A helical minibinder against an AroM family protein

We start with a helical minibinder of 86 residues, which lays its first and third helices against an AroM family protein from Gammaproteobacteria.

The target sequence: QVGVIVPVEELLTVQAQKWQILQKPPVFSLGNPIHDSEQKIIDAGKELLAKGADIIMLDCLGFNQRHRDLLQKQLDVPVLLSNVLIARLAAELLM

The starting binder: SPEVAFMRRSAQNGLDTYMTVADKLREKSKKHADELESQMRDAFDKSVGEMNDGLSVKELFIVLNAFDNKVIPLVFSMIAKFLASQ

The predicted pose of the binder on its target:
């Protein structure tokens, strides 16, 4: 089960449409990297775990390594920055 | 505004992350790396140019998301073009 933290409510529809073809679409929570406190971002991650997430995706360029590390320290599931993951996978094709 | 500055910085950090792929590609082909860097920088310049104080935070996140969605295909398209040239 994938969980996604979405920065603003207006992107929820975009994110839901992005993932809608999956048999098991993600669960979502809201966490704004510019306006929300660190504790509110942590709480957004905990909400995803309560919804059954086994992995958390930070699928917005507004999230960075600090957000990933903050969440990973508090939560027992993998936390991933999608842009870093994509760049690493792309580079593997060039080996 | 601090919101626009944050969004431009986020776009720059994203560009820097995807530029690591161009750096790896450069070890194999300067031509393909130069082309990829040019394509990504053009997308970056256009997206940053849309980021201004007239946009709400929600609109700024939409522009940032659109930039990311433009760059990801550029990265993989250039890798495919390079691999096909081998």
């Amino acid at each position: 089960q994938v969980g996604v933290i979405v920065p603003v409510e207006e992107l929820l529809t975009v994110q839901a449409q992005k993932w809608q073809i999956l048999q098991k679409p993600p669960v979502f929570s809201l966490g704004n990297p510019i306006h929300d406190s660190e504790q509110k971002i942590i709480d957004a991650g905990k909400e995803l775990l309560a919804k059954g997430a086994d992995i958390i995706m930070l699928d917005c360029l507004g999230f960075n390594q600090r957000h990933r590390d903050l969440l990973q320290k508090q939560l027992d599931v993998p936390v991933l920055l999608s842009n870093v993951l994509i760049a690493r996978l792309a580079a593997e094709l060039l080996m | 505004s601090p919101e626009v500055a944050f969004m431009r910085r986020s776009a720059q950090n994203g560009l820097d992350t995807y530029m690591t792929v161009a750096d790896k590609l450069r070890e194999k082909s300067k031509k393909h790396a130069d082309e990829l860097e040019s394509q990504m920088r053009d997308a970056f310049d256009k997206s940053v140019g849309e980021m201004n104080d007239g946009l709400s935070v929600k609109e700024l996140f939409i522009v940032l998301n659109a930039f990311d969605n433009k760059v990801i295909p550029l990265v993989f398209s250039m890798i495919a073009k390079f691999l096909a040239s081998q």

All the structures and effects on binding described here come from a computer model, and none from an experiment at the bench.

At one end of the interface, the binder meets the target's loops. Binder F6 rests on target P33, I34 and G62, binder F61 sits among target P7, V8, N32, P33, I34 and C60, and binder K58 forms a salt bridge with target E10. In the middle, binder L64, F67 and D68 gather around target L61. At the other end, binder T17, Y18, V21, K24, L25, I72, F76, I79 and F82 line a target helix running from N83 to L94.

Each variant is built on the best design so far, which we call the parent, and is judged against it.

Variant 1. We begin with Q39→L and L55→M, and together they are predicted to boost binding. Binder position 39 lies in the second helix and position 55 in a loop, and neither holds a contact with the target before or after. An effect on the binder's own fold is conceivable, but the contacts offer no explanation. Both changes are carried forward.

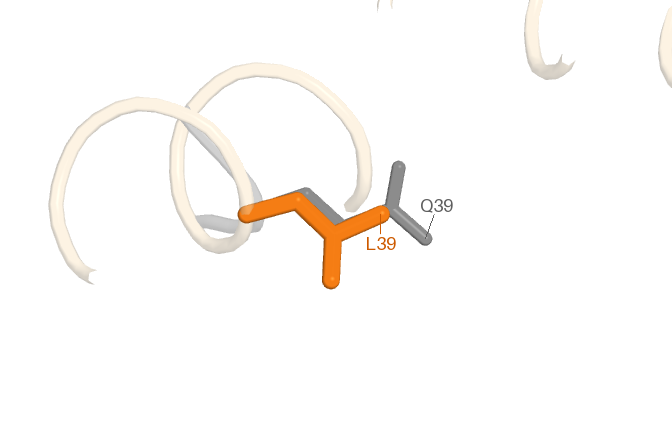
Q39→L, with the old side chain in gray and the new in orange; target residues, blue in these close-ups, are too distant to appear here. Throughout, dashed lines are the polar contacts of just the one model drawn; the discussion ignores those that don't recur across predictions.

Variant 2. With Q12→K in the first helix and M78→Q in the third, predicted affinity rises. Neither position engages the target with its old or its new side chain. Lysine and glutamine generally suit an exposed helix surface, though we cannot tell which change matters, or why. This variant becomes the parent.

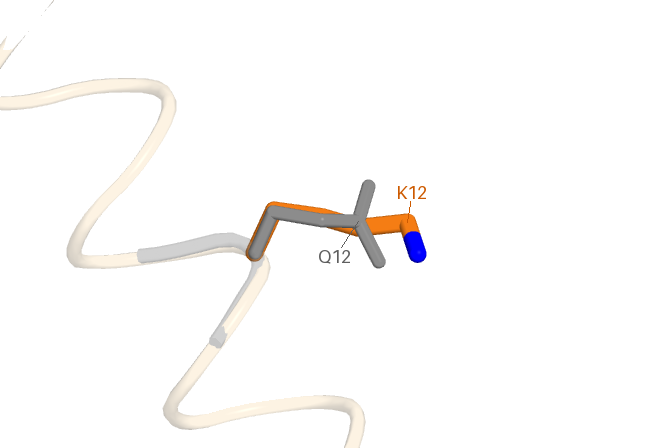
Q12→K, with no target residue near enough to be drawn.

Variant 3. K58→R and I79→V, both in the third helix, leave predicted affinity about the same. Arginine keeps lysine's positive charge, its salt bridge with target E10 and its contact with target V8. Valine, a carbon smaller than isoleucine, lets go of target A90 but still reaches L93 and L94. The main interactions seem to survive these conservative swaps, and we keep the parent.

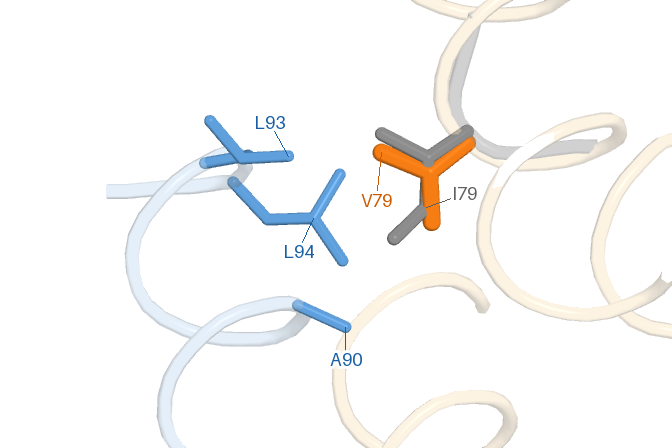
I79→V beside target A90, L93 and L94.

Variant 4. L83→K, near the end of the third helix, is computed to be neutral. The leucine only grazes target L93, whereas the lysine lies against it and hydrogen-bonds to its backbone. A bond at the rim of an interface competes with water, which may be why it brings no clear gain. The change is not kept.

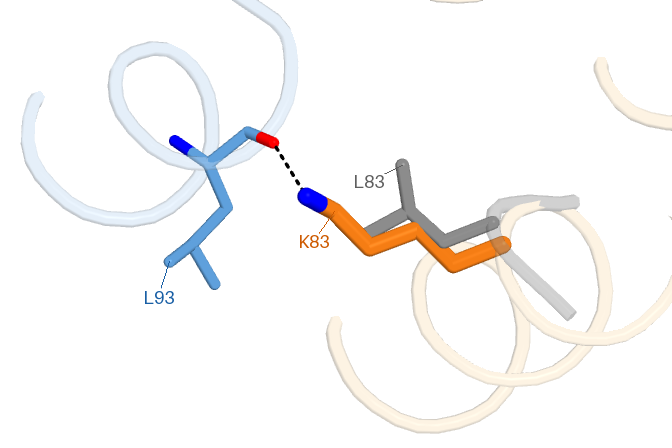
L83→K next to target L93.

Variant 5. K12→Q restores the starting residue in the first helix, V75→I enlarges a side chain in the third, and predicted affinity holds steady. Binder position 12 remains out of contact, and isoleucine brushes target A90 as lightly as valine does. This hints that K12 is dispensable to the earlier gain, although the paired change leaves that uncertain. The parent stands.

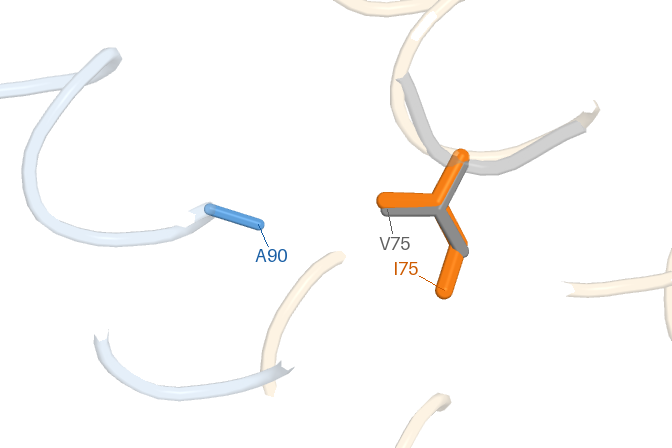
V75→I near target A90.

Variant 6. The combination of K24→D and F76→L performs on a par with the parent in silico. In the first helix, lysine's contact with target L94 gives way to a faint touch of aspartate on A91 and L94. In the third, phenylalanine covers target I86, A90 and L93, while leucine finds no lasting partner. The contacts do not explain why these losses cost so little. Neither change is adopted.

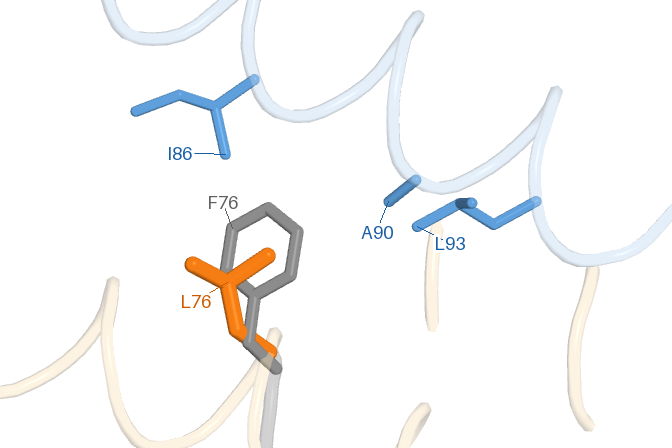
F76→L with target I86, A90 and L93.

Variant 7. Y18→E with L83→M is predicted to diminish binding sharply. In the parent, Y18 reaches from the first helix to target N83 and I86, while binder L83 hardly meets target L93. The variant cannot be placed reliably on the target, so we have no new contacts to read. Putting a charge where an aromatic ring meets nonpolar I86 is the likelier cause, but that change is not isolated. We set both aside.

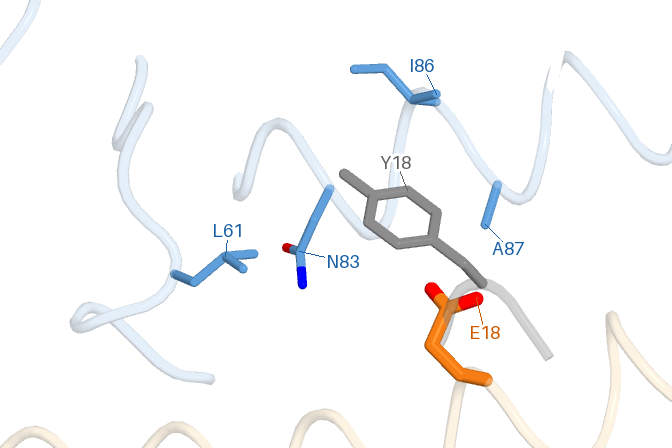
Y18→E, laid onto the parent's pose, with target L61, N83, I86 and A87.

Variant 8. Y18→F alone removes just a hydroxyl group, and predicted affinity is lower. The ring still lies on target N83 and I86 and now reaches A87 too. Around target N83, binder T17 loses its contact and binder D68 gains a hydrogen bond. The hydroxyl may help settle this partly polar patch, although it has no hydrogen bond to the target in the parent. Tyrosine stays.

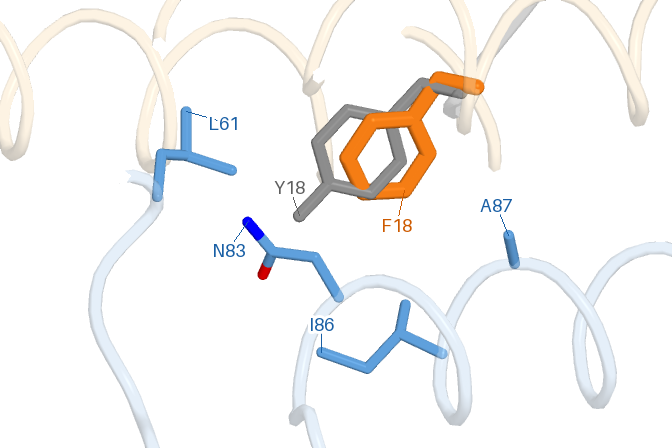
Y18→F among target L61, N83, I86 and A87.

Variant 9. L25→I together with F61→H is computed to be strongly unfavorable. In the first helix, isoleucine preserves the contact with target L94. In the third, histidine keeps target P7, V8 and P33 and hydrogen-bonds to N32, but loses I34 and C60. A polar ring plausibly pays too much to shed its water in this largely nonpolar pocket, though the isoleucine could share the blame. The parent is unchanged.

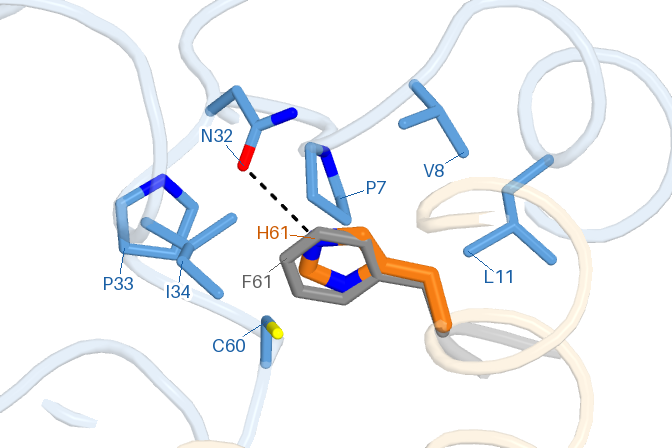
F61→H amid target P7, V8, L11, N32, P33, I34 and C60.

Variant 10. Carrying D68→W and I72→V in the third helix, this variant underperforms in silico. Tryptophan removes a negative charge close to target D59, keeps target L61, and spreads over D59, C60, S82, N83 and I86, with a hydrogen bond to N83. Valine still meets target I86. Elsewhere, binder T17 and Y18 gain hydrogen bonds to target N83, while binder E3, T17 and F61 lose target I34, V84 and N32, respectively. The bulky ring may disturb the wider fit, and neither change is retained.

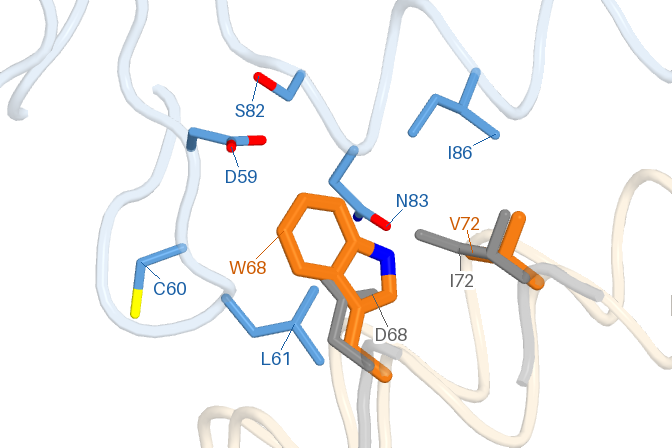
D68→W and I72→V with target D59, C60, L61, S82, N83 and I86.

Variant 11. T17→V and the reversion Q78→M make no appreciable difference to predicted affinity. Valine has nearly the shape of threonine and takes over its contacts with target N83 and V84, suggesting that shape matters more than the hydroxyl at this spot on the first helix. Binder position 78 stays clear of the target. The parent keeps T17 and Q78.

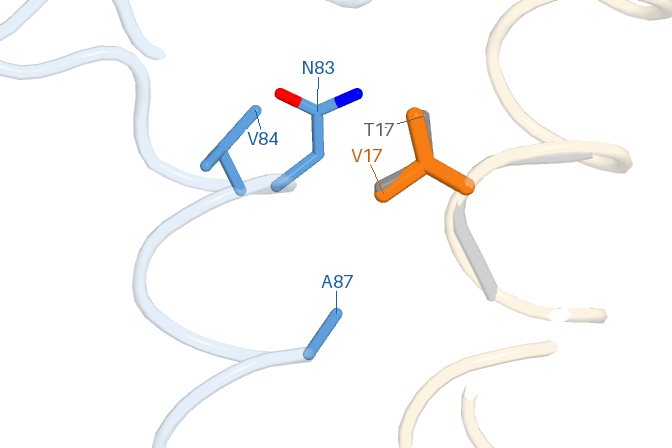
T17→V beside target N83, V84 and A87.

Variant 12. When P2→Y and S10→N enter the first helix, predicted affinity falls. Both turn glancing contacts into fuller ones, tyrosine on target I34 and asparagine on target L61 and G62. Meanwhile, binder F61 loses touch with target N32. Larger side chains may crowd these loops, though we cannot assign the loss to either one. Both are dropped.

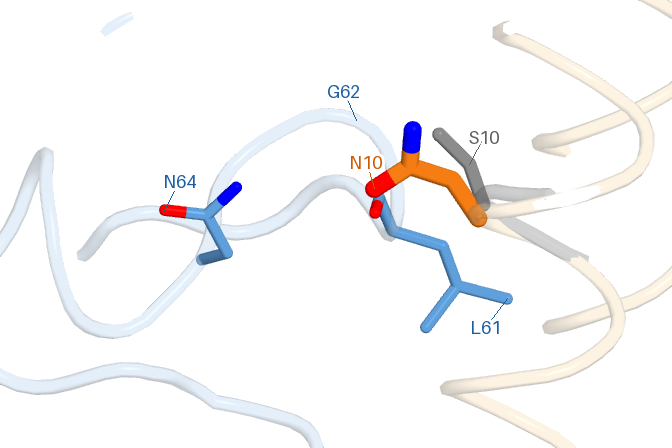
S10→N near target L61, G62 and N64.

Variant 13. V21→Q, in the first helix, is predicted to diminish binding. Valine sits against target A87 and A90. Glutamine keeps these, adds A91, and hydrogen-bonds to the backbone of A87 and A91. Nearby contacts rearrange, with binder F76 gaining target L89 and binder T17 losing target V84. A patch of alanines probably suits a compact nonpolar partner better, since a helical backbone already satisfies most of its own hydrogen bonds. We keep valine.

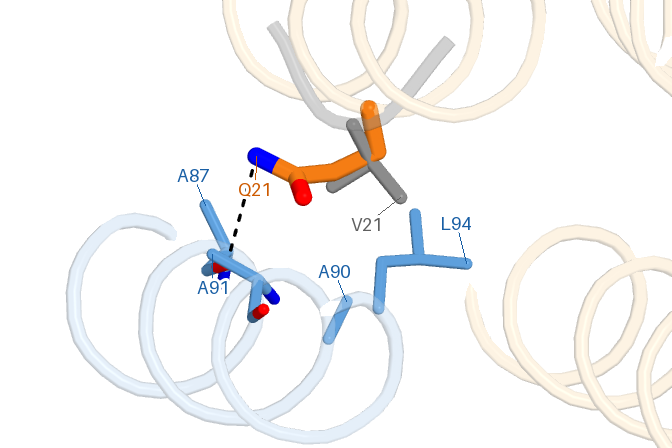
V21→Q against target A87, A90, A91 and L94.

Variant 14. With F61→L, in the third helix, the variant outperforms the parent in silico. Phenylalanine touches target P7, V8, N32, P33, I34 and C60, whereas leucine keeps only P7. Elsewhere, binder M7 gains target I34, binder S10 gains target L61, and binder I62 gains target L11, though binder E3 gives up its hydrogen bond to target H35. A smaller residue that is still nonpolar may let both helices settle more comfortably. This is our new parent.

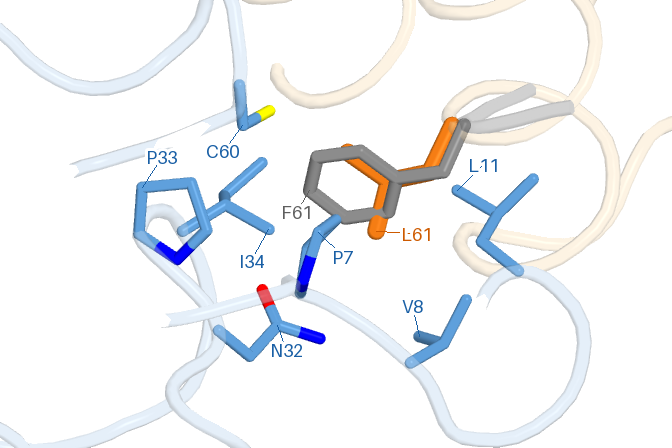
F61→L amid target P7, V8, L11, N32, P33, I34 and C60.

Variant 15. After K24→R, in the first helix, predicted affinity is essentially unchanged. In the current parent, lysine only skims target A91 and L94, and arginine does the same. Exchanging one long, positive side chain for another appears to matter little at the edge of the interface, so the parent remains.

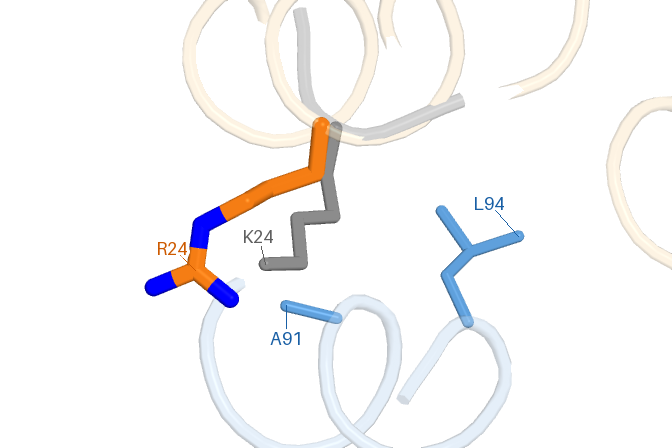
K24→R near target A91 and L94.

Variant 16. Pair Y18→Q with I72→L, and predicted affinity falls steeply. In the parent, both residues press on target I86. Now glutamine has no stable contact, leucine meets target M57, S82 and L85 instead, and the whole binder shifts. Binder E3 and F6 lose target I34 and P33, respectively, and binder N65 loses its hydrogen bond to target Q15. The original pair may hold the binder in register, and we retain it.

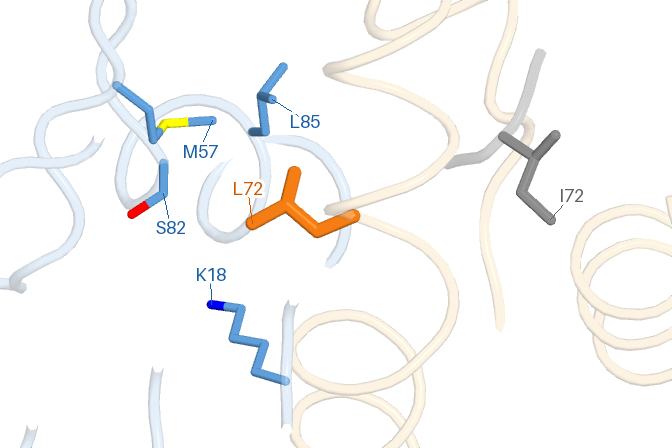
I72→L, with the parent laid onto the new pose, beside target K18, M57, S82 and L85.

Variant 17. F76→L, this time alone, is computed to be highly unfavorable. The ring's coverage of target I86, A90 and L93 shrinks to a light touch on A90. Farther off, binder S10 loses target L61, binder N65 its hydrogen bond to target Q15, and binder D68 its salt bridge with target K18. Recall that the same change is tolerated in variant 6, alongside K24→D and with binder F61 still present. The ring's value therefore seems to depend on the rest of the binder. F76 stays.

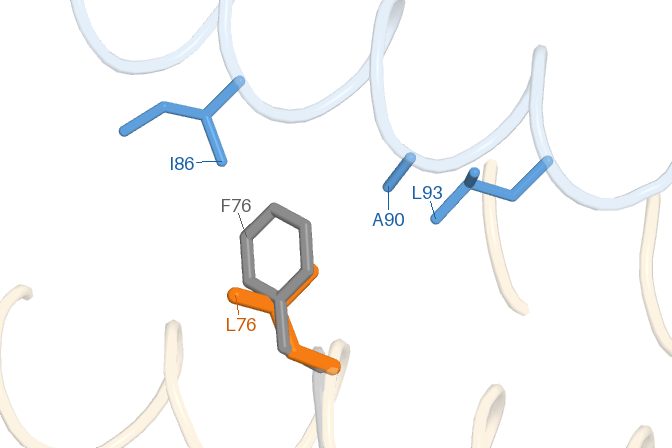
F76→L facing target I86, A90 and L93.

Variant 18. For K24→R combined with V57→T, predicted affinity is much lower. Arginine now leans on target L94, and threonine, in the third helix, adds a hydrogen bond to the contact valine makes with target H35. Binder E3 also gains H35, but binder F6, S10 and N65 lose target P33, L61 and Q15, respectively. Because K24→R alone is neutral on this parent, suspicion falls on threonine or on the pairing. Its hydroxyl may draw the binder into a poorer fit. Neither change is kept.

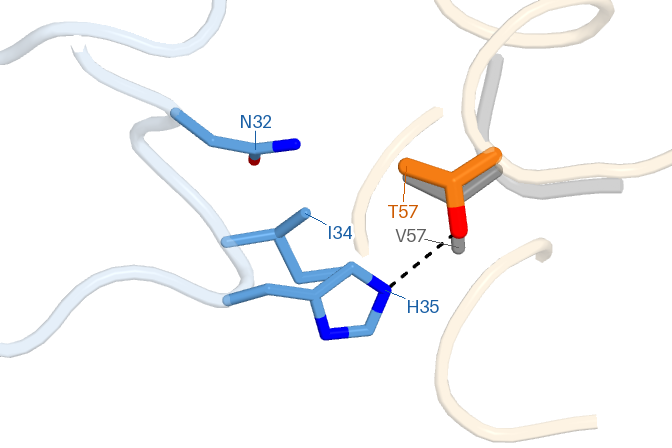
V57→T beside target N32, I34 and H35.

Variant 19. With Y18→L and I72→V, the variant underperforms in silico by a wide margin. Leucine touches target A87 in place of N83 and I86, while valine stays on I86. Binder K24 gains target A91, but binder T17 loses target V84, and the polar links to target Q15 and K18 disappear. Loss of the tyrosine is a plausible cause, although I72→V also appears in variant 10 and may contribute. The parent is retained.

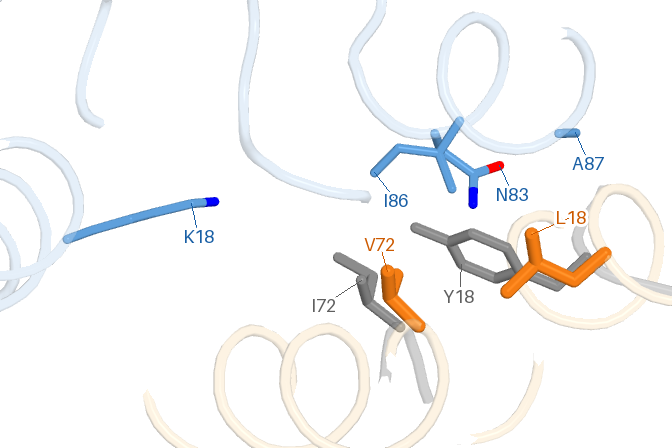
Y18→L and I72→V with target K18, N83, I86 and A87.

The best design overall is variant 14, which carries Q12→K, Q39→L, L55→M, F61→L and M78→Q. Its predicted affinity is far higher than that of the starting design, and its interface is modelled with confidence.

The final binder: SPEVAFMRRSAKNGLDTYMTVADKLREKSKKHADELESLMRDAFDKSVGEMNDGMSVKELLIVLNAFDNKVIPLVFSQIAKFLASQ

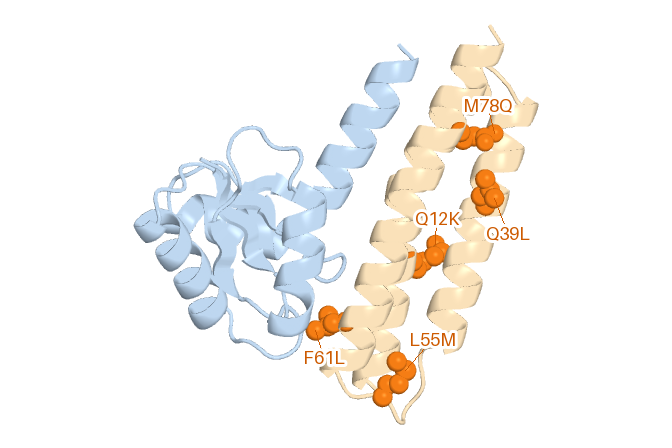
The final complex, with the target in pale blue, the binder in pale orange and the side chains that differ from the start as orange spheres.

So what does this target want from a binder? Along the target helix from N83 to L94, the predictions favor a mostly nonpolar face. Binder position 18 prefers tyrosine, even over phenylalanine, position 21 prefers compact valine to glutamine, and position 76 needs its aromatic ring in the final design. Binder T17, L25, I72, I79 and F82 complete that face, with valine tolerated at 17 and 79.

At the target's loops, the predictions favor leucine at binder position 61 and probably valine at 57, supported by binder F6, M7, L64 and F67. Polar links accompany this packing: binder K58 to target E10, binder N65 and N69 to target Q15, and binder D68 to target K18.

The predictions generally weigh against polar replacements at binder positions 18, 21, 57 and 61, and against added bulk at 2, 10 and 68, although much of that evidence comes from paired changes. Extra contacts or hydrogen bonds at one site often come with losses elsewhere, so the side chain they favor is the one that lets both helices sit well.